# Walking an Antibody Across the Surface of YcgZ, One Trial at a Time

The target is YcgZ, a two-component-system connector protein from an unclassified Erwinia; the sequence shown may be one domain of it.

Target sequence: MRQSGHESENAENHSHFISSPSLPSQQETMGKIVVEILRSGEPLNRKSLCARLLGHLEAASSQEQERHYHQLIELLFGRT

Starting antibody, VH then VL: VH: QVQLQQSGAELMKPGASVKISCKATGYTYISDSREWVKQRPGHGLEWIGEIEWRDGNTHYNEKFKGKATFTADKSSNTAYMQLSSLTSEDSAVYYCARVYKIGQIYVYYWGQGTSVTVSS VL: DIKMTQSPSSMYASLGERVTITCKASQDVNLGVNWFQQKPGKSPKTLIYRADFPMDGVPSRFSGSGSGQDYSLTISSLEYEDMGIYYCLQVEQYPLTFGSGTKLEIK

Every structure and every binding outcome described here was computed, and none was measured in a laboratory. Residues are numbered sequentially along each chain, not by an antibody numbering scheme.

## Trial 1: VH T28→Y + VL Y49→S

This trial paired VH T28→Y, in CDR-H1, with VL Y49→S, in the framework beside CDR-L2. The double variant was predicted to bind far worse than the parent, here the starting design, so neither substitution was kept.

In the parent, VL Y49 lay against target C50 and L54, while VH T28 only grazed target E66. Neither replacement held a lasting contact, and the whole modelled pose shifted. VH Y100 also lost its contacts with target L54 and I73. Serine is probably too small and polar to replace tyrosine beside L54, though the two substitutions were not separated.

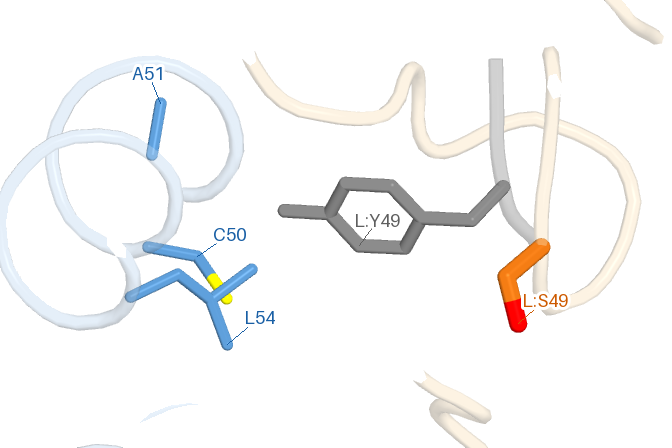
VL Y49→S near target C50, A51 and L54, with the old side chain in gray, the new one in orange and the target in blue. These views use one predicted model apiece and draw its polar contacts as dashes; the text goes by what most predictions agree on, which may be fewer bonds.

## Trial 2: VH S31→L + VH Y100→H

Here VH S31→L changed CDR-H1 and VH Y100→H changed CDR-H3. The pair was expected to be a stronger binder than the parent, and both substitutions were carried forward.

VH S31 had hardly met target H70. L31 lay against both E66 and H70, and its backbone hydrogen-bonded to E66. VH Y100 had touched target L54, L57, H70 and I73, with a hydrogen bond to H70; H100 kept only L57 but hydrogen-bonded to E58. Nearby, VH Y27 gained contact with target A60 and hydrogen bonds to E66 and the backbone of S62. A likely reason is that these new polar links outweighed the lost tyrosine contacts. The trial cannot say how much each substitution contributed.

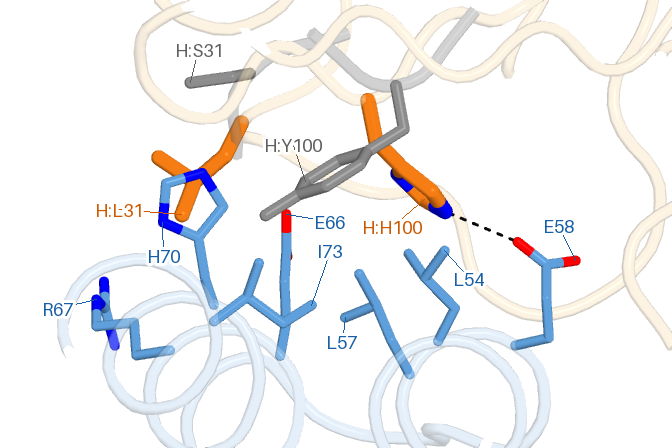
VH Y100→H and S31→L near target L54, L57, E58, E66, R67, H70 and I73.

## Trial 3: VH L31→K + VH Y109→R

Two positive charges entered VH: L31→K in CDR-H1 and Y109→R in CDR-H3. Predicted binding was far weaker, and the parent stayed as it was.

K31 still touched target H70 but lost both its side-chain contact and its backbone hydrogen bond with E66. R109 kept Y109's contact with target E58 and added a salt bridge to it. Meanwhile, VH Y27 lost its hydrogen bonds to E66 and the backbone of S62. The new salt bridge apparently did not repay what was lost around CDR-H1: a favorable charge pair is no guarantee of a better interface.

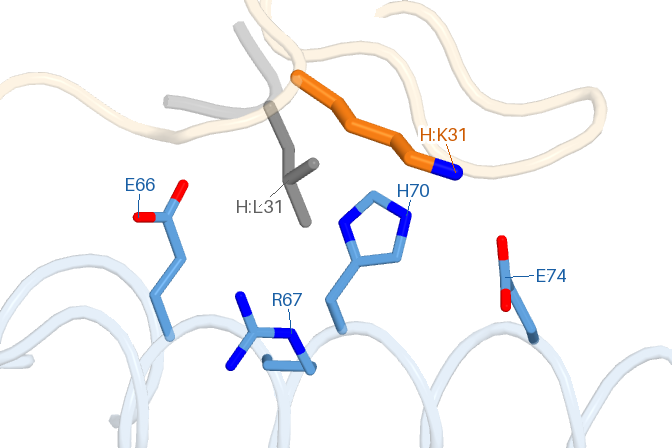
VH L31→K near target E66, R67, H70 and E74.

## Trial 4: VH L31→H + VL D52→E

VH L31→H returned to CDR-H1, accompanied by VL D52→E in CDR-L2. The variant was predicted to bind worse than the parent, and neither substitution was adopted.

H31 kept the backbone hydrogen bond to target E66 and the contact with H70, but its side chain no longer lay against E66. On VL, E52 preserved the salt bridge with target K47 while losing the backbone hydrogen bond to it. VH Y27 also lost its hydrogen bond to the backbone of S62, and VH I102 its contact with E74. Histidine, more polar than leucine, may suit this spot less well, but the companion substitution leaves that unproven.

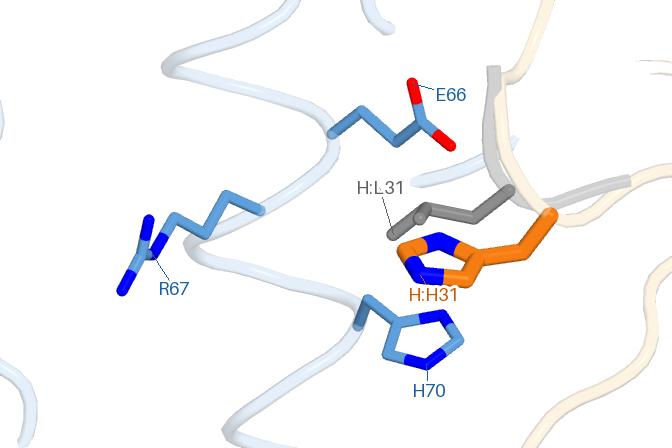
VH L31→H near target E66, R67 and H70.

## Trial 5: VH I102→Y + VL P54→W

Both substitutions introduced large aromatic side chains: VH I102→Y in CDR-H3 and VL P54→W in CDR-L2. The parent was retained, because the pair was expected to be a weaker binder.

The direct contacts hardly changed. Y102 still met target H70, I73 and E74, as I102 had, and W54 still met K47, as P54 had. The one listed loss was next door, where the backbone of VH K101 gave up its hydrogen bond to target H70. Extra bulk may have disturbed that neighbor, but the contacts do not settle the matter.

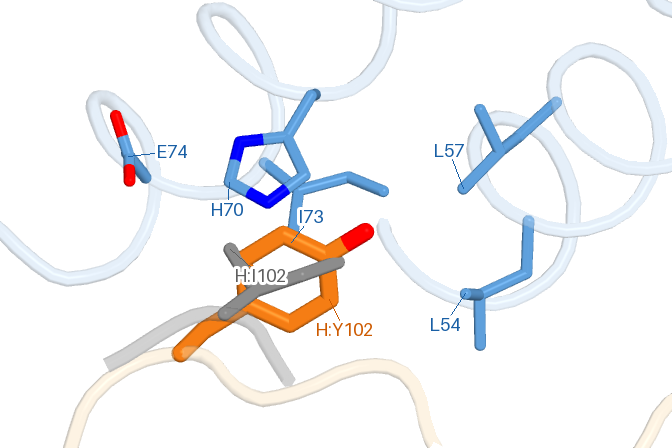
VH I102→Y near target L54, L57, H70, I73 and E74.

## Trial 6: VH L31→I + VH Y109→N

VH L31→I was a subtle change of shape in CDR-H1, while VH Y109→N replaced an aromatic ring in CDR-H3 with a small polar side chain. Predicted binding was weaker, and the parent went forward unchanged.

I31 reproduced all of L31's contacts: target E66 and H70, plus the backbone hydrogen bond to E66. N109, by contrast, had only marginal contact with target E58, which Y109 had covered. VH Y27 lost contact with A60, and VH Y29 with L57. The loss of tyrosine's size at position 109 is the more visible candidate cause, though isoleucine cannot be cleared.

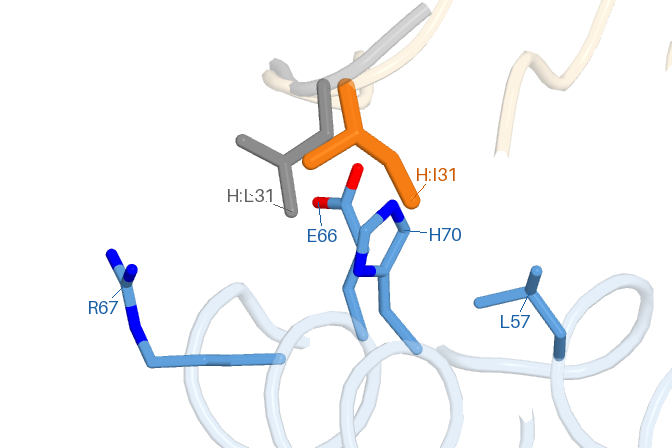
VH L31→I near target L57, E66, R67 and H70.

## Trial 7: VH Y109→K + VL D52→E

This trial placed a lysine in CDR-H3, VH Y109→K, alongside VL D52→E in CDR-L2. The result was predicted to bind far worse, so the parent kept both original residues.

Y109 had lain against target E58; K109 made no lasting contact with the target, despite its opposite charge. E52 again held the salt bridge with target K47 without D52's backbone hydrogen bond. In CDR-H1, VH Y27 lost A60 and its hydrogen bond to the backbone of S62, and VH I30 lost Q63. Lysine's flexible chain was probably a poor stand-in for the broad tyrosine ring.

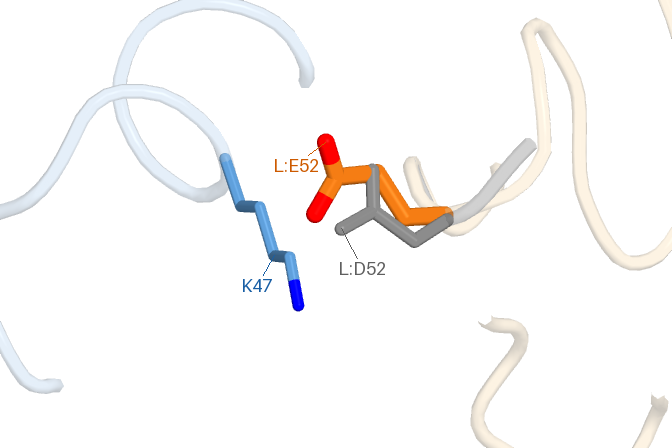
VL D52→E near target K47.

## Trial 8: VH I102→T + VL R50→S

VH I102→T made a CDR-H3 side chain smaller and more polar, and VL R50→S removed a positive charge from CDR-L2. The combination was expected to be a weaker binder, leaving the parent in place.

T102 kept contact with target H70, I73 and E74 and even added a hydrogen bond to H70. VL R50 had sat near target R46, a like-charge pairing, while also touching F77; S50 relieved the charge clash but only brushed F77. One plausible cost is the loss of nonpolar surface at both positions, which the extra hydrogen bond did not offset.

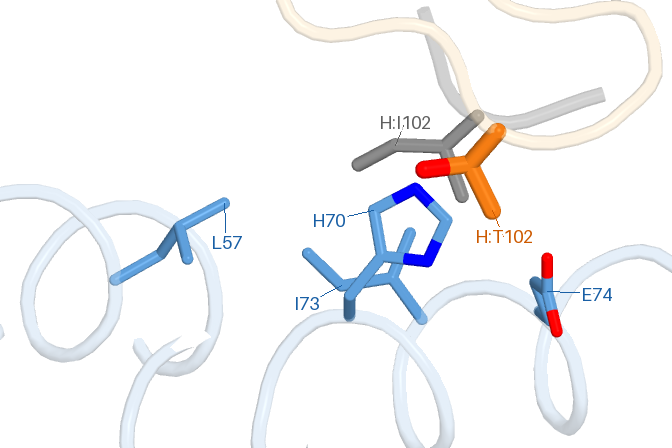
VH I102→T near target L57, H70, I73 and E74.

## Trial 9: VH I30→S + VH Y109→M

VH I30→S trimmed a nonpolar CDR-H1 side chain, and VH Y109→M exchanged an aromatic CDR-H3 residue for a flexible nonpolar one. The pair was predicted to bind worse than the parent and was set aside.

I30 had covered target Q63 and hydrogen-bonded to E66 through its backbone; S30 kept no lasting contact. M109 was left with only slight contact with target E58. VH Y27 lost contact with A60 and its hydrogen bond to the backbone of S62, while VH Y29 lost L57. Both replacements offered less to the surface, probably because serine is small and methionine lacks a ring.

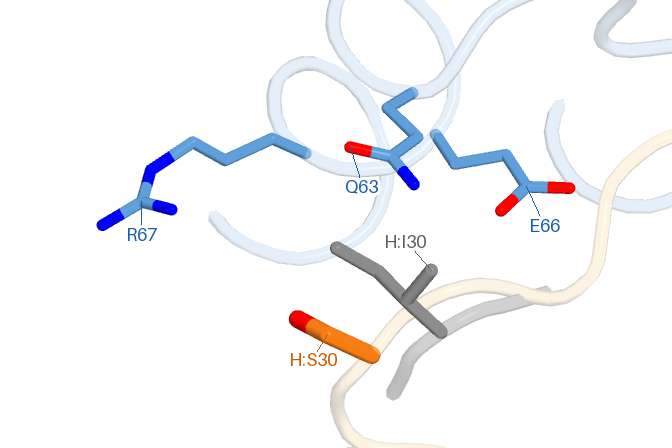
VH I30→S near target Q63, E66 and R67.

## Trial 10: VH I30→V + VL Y49→F

Two conservative substitutions came together: VH I30→V in CDR-H1 and VL Y49→F in the framework beside CDR-L2. Predicted binding was essentially unchanged, and the parent was not replaced.

V30 kept the contact with target Q63 and the backbone hydrogen bond to E66. F49 kept target C50 and L54. Phenylalanine is tyrosine without the hydroxyl, so the aromatic ring, rather than that polar group, seems to be what matters at VL 49. Likewise, a slightly smaller nonpolar side chain appears tolerable at VH 30. Offsetting effects remain possible.

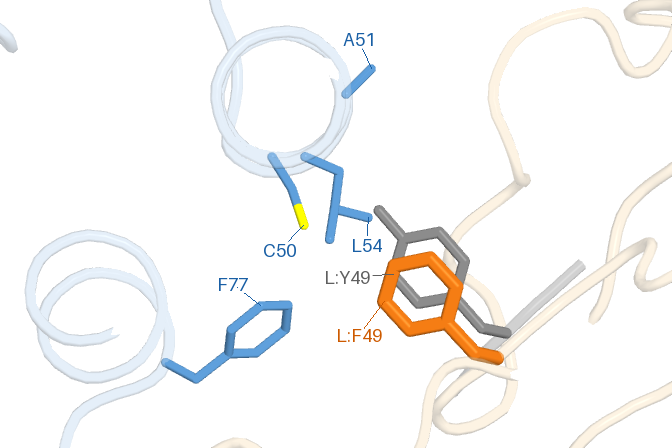
VL Y49→F near target C50, A51, L54 and F77.

## Trial 11: VH Y27→F + VH I105→R

VH Y27→F removed one hydroxyl from CDR-H1, while VH I105→R put a long, charged side chain into CDR-H3. The variant was expected to be a far weaker binder, and the parent survived intact.

Y27 had touched target A60, S61, S62, Q63 and E66, with hydrogen bonds to E66 and the backbones of S62 and Q63. I105 had rested against F77. The model gave no dependable placement for the variant, so its new contacts cannot be read. Phenylalanine cannot make tyrosine's side-chain hydrogen bonds, and arginine's charge fits poorly against F77; either could have been responsible.

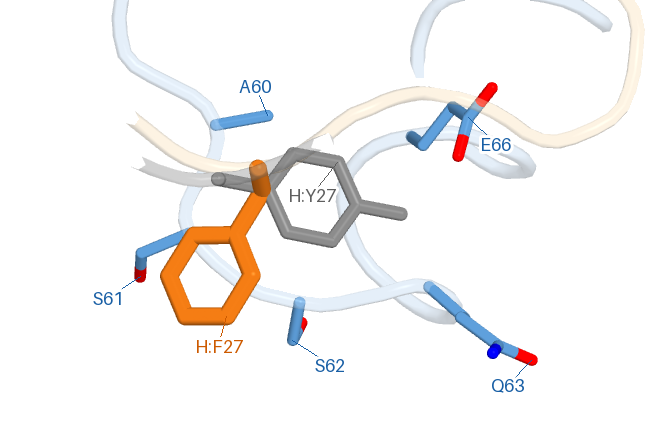
VH Y27→F near target A60, S61, S62, Q63 and E66, with the variant laid onto the earlier design's pose.

## Trial 12: VH Y29→R + VL D52→W

VH Y29→R changed CDR-H1, and VL D52→W replaced an acidic CDR-L2 residue with a large aromatic one. Predicted binding was weaker, so the parent retained Y29 and D52.

R29 hydrogen-bonded to the backbones of target L57, E58 and A60, one more than Y29 had reached, and still touched E66, but it lost its side-chain contact with L57. W52 barely met target K47, where D52 had formed a salt bridge and a backbone hydrogen bond. Tryptophan carries no negative charge to pair with the lysine, a likely part of the cost.

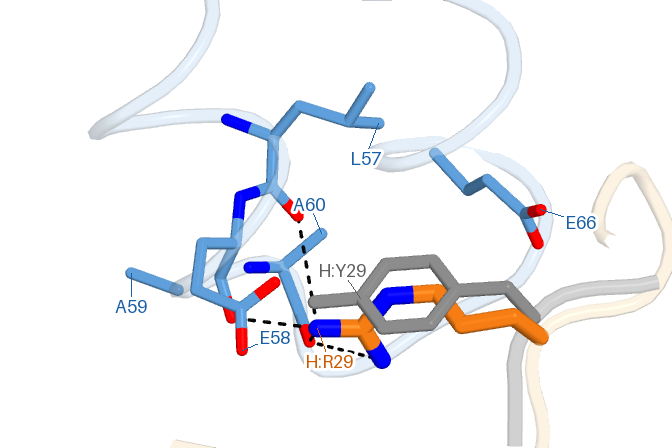
VH Y29→R near target L57, E58, A59, A60 and E66.

## Trial 13: VH Y29→H + VH I105→V

VH Y29→H altered CDR-H1 again, this time beside VH I105→V in CDR-H3. The pair was predicted to bind better than the parent, and both substitutions were carried forward.

H29 kept a hydrogen bond to the backbone of target L57 and lost the one to E58's backbone, yet its side chain now lay against E58 as well as L57 and E66. V105 preserved the contact with target F77. Histidine may suit this acidic patch while remaining aromatic enough to sit beside L57; valine remains nonpolar, as F77 would favor. Their separate contributions are unknown.

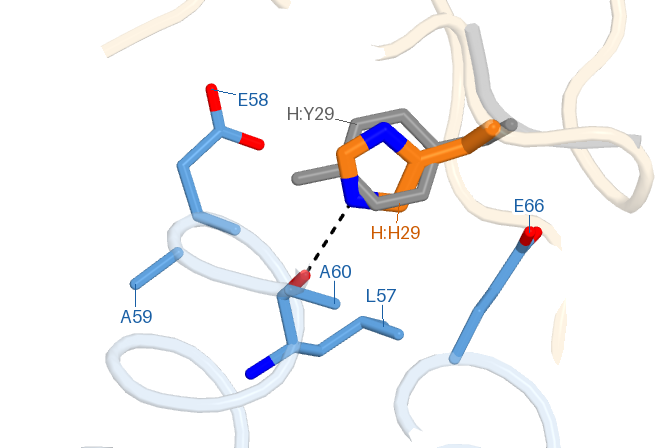
VH Y29→H near target L57, E58, A59, A60 and E66.

## Trial 14: VH L31→V + VL Y49→D

VH L31→V shortened the CDR-H1 side chain, and VL Y49→D put a negative charge in the framework beside CDR-L2. The double variant was expected to be a far weaker binder than the updated parent, which remained unchanged.

Neither new residue kept a lasting contact: V31 lost target E66 and H70, and D49 lost C50 and L54. The pose shifted, and VH Y27 came away from S61 and S62. Some contacts appeared elsewhere, including VH V2 with E58, without rescuing the prediction. Aspartate, small and charged, is a likely misfit beside L54.

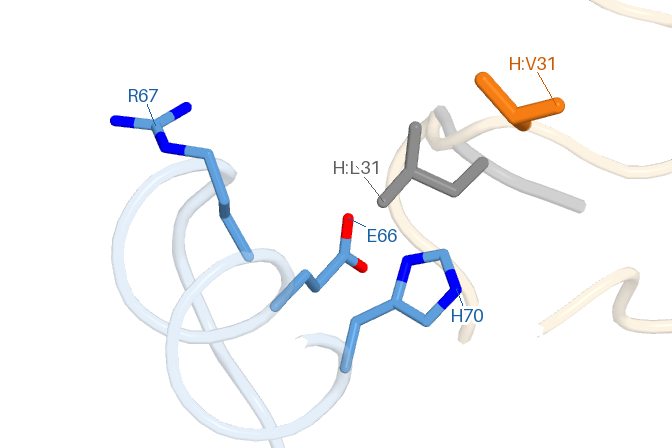
VH L31→V near target E66, R67 and H70.

## Trial 15: VH Y27→D + VH L31→Y

Both substitutions fell in CDR-H1: VH Y27→D and VH L31→Y. Predicted binding dropped sharply, and the parent kept Y27 and L31.

D27 merely skimmed target A60 and S61, giving up Y27's contacts with S62 and E66 and all its hydrogen bonds. Y31 did well by contact alone, keeping E66 and H70 and adding R67, with a hydrogen bond to it. VH H29 lost L57, however, and the backbone of VH K101 lost its hydrogen bond to H70. The negative charge of D27 near acidic E66 was probably unfavorable, in addition to the lost ring.

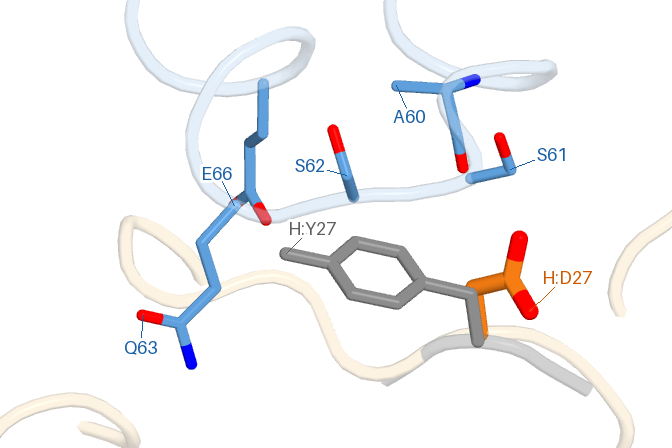
VH Y27→D near target A60, S61, S62, Q63 and E66.

## Trial 16: VH L31→M + VL Y49→I

VH L31→M and VL Y49→I each put one nonpolar residue in place of another, except that the second sacrificed an aromatic ring. The variant was predicted to bind far worse, and the parent was kept.

M31 matched L31 fully, touching target E66 and H70 and retaining the backbone hydrogen bond to E66. I49 only just reached L54 and lost C50. Nearby, VL D52 lost its contact and salt bridge with target K47. Nonpolar character alone was apparently not enough at VL 49, where the flat ring may also help keep CDR-L2 in place.

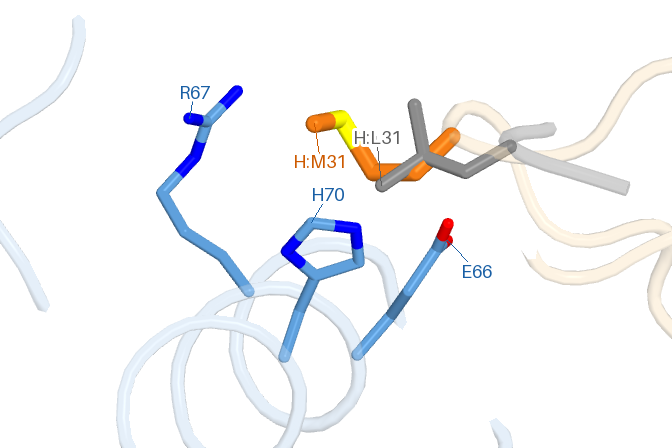
VH L31→M near target E66, R67 and H70.

## Trial 17: VL D52→E + VL F53→L

These neighboring substitutions, VL D52→E and VL F53→L, both lay in CDR-L2. Predicted binding was about level with the parent, which therefore stood.

E52 had only slight contact with target K47, losing D52's salt bridge and backbone hydrogen bond. L53 kept K47, C50 and F77 but lost R46. Leucine's nonpolar bulk probably preserved most of what F53 supplied. The contacts do not explain why losing the K47 salt bridge cost so little.

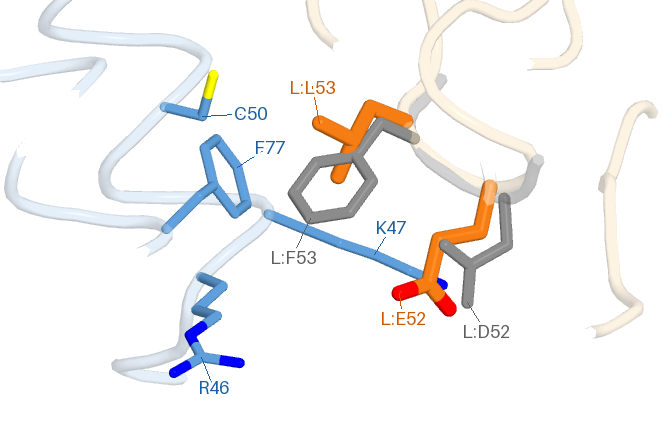
VL F53→L and D52→E near target R46, K47, C50 and F77.

## The final design

The parent standing after the last trial was the best design overall. It carries four VH substitutions, Y29→H, S31→L, Y100→H and I105→V, with VL unchanged, and is predicted to bind far better than the starting antibody.

Final antibody, VH then VL: VH: QVQLQQSGAELMKPGASVKISCKATGYTHILDSREWVKQRPGHGLEWIGEIEWRDGNTHYNEKFKGKATFTADKSSNTAYMQLSSLTSEDSAVYYCARVHKIGQVYVYYWGQGTSVTVSS VL: DIKMTQSPSSMYASLGERVTITCKASQDVNLGVNWFQQKPGKSPKTLIYRADFPMDGVPSRFSGSGSGQDYSLTISSLEYEDMGIYYCLQVEQYPLTFGSGTKLEIK

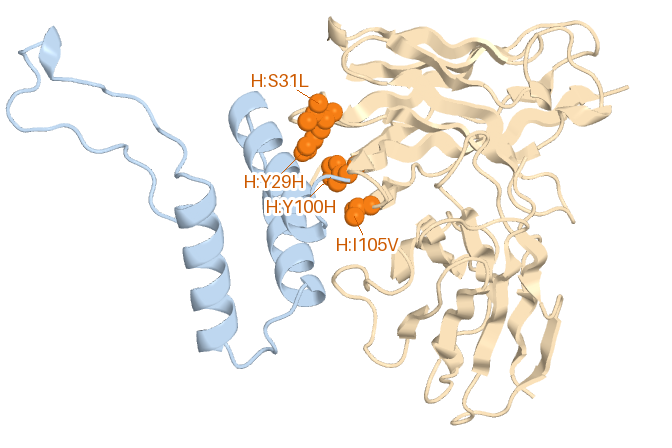
The whole final complex, with the target in pale blue, the binder in pale orange and the side chains that differ from the start as orange spheres.

## What this target wants from a binder

The predictions favor an antibody that covers a mixed surface: nonpolar and aromatic patches bordered by acidic E58 and E66 on one side and basic R46 and K47 on the other.

In CDR-H1, they favor tyrosine at VH 27, where ring and hydroxyl together serve A60 through E66; phenylalanine and aspartate both appeared in much weaker variants, though each had a partner. Histidine at VH 29 and leucine at VH 31 belong to the best design. No alternative to L31 came out ahead, yet isoleucine and methionine kept its contacts, so their partners may deserve the blame. At VH 30, a branched nonpolar residue looks safer than serine.

In CDR-H3, histidine at VH 100 can reach E58, and a modest nonpolar side chain at VH 105 suits F77. Isoleucine at VH 102 was never bettered. Tyrosine is favored at VH 109: arginine, lysine, asparagine and methionine all came with weaker predictions, even when arginine formed a salt bridge.

On VL, position 49 calls for an aromatic ring. Phenylalanine was tolerated, whereas serine, aspartate and isoleucine each accompanied a large predicted loss. An acidic residue at VL 52 suits K47, with glutamate apparently acceptable, and VL 53 seems to accept either phenylalanine or leucine.

What the predictions advise against is polar or charged replacement of side chains that cover L54 and F77, and chasing one new hydrogen bond or salt bridge at the expense of the surrounding fit. Because substitutions were tried in pairs, most of these lessons are leanings that single-substitution tests could sharpen.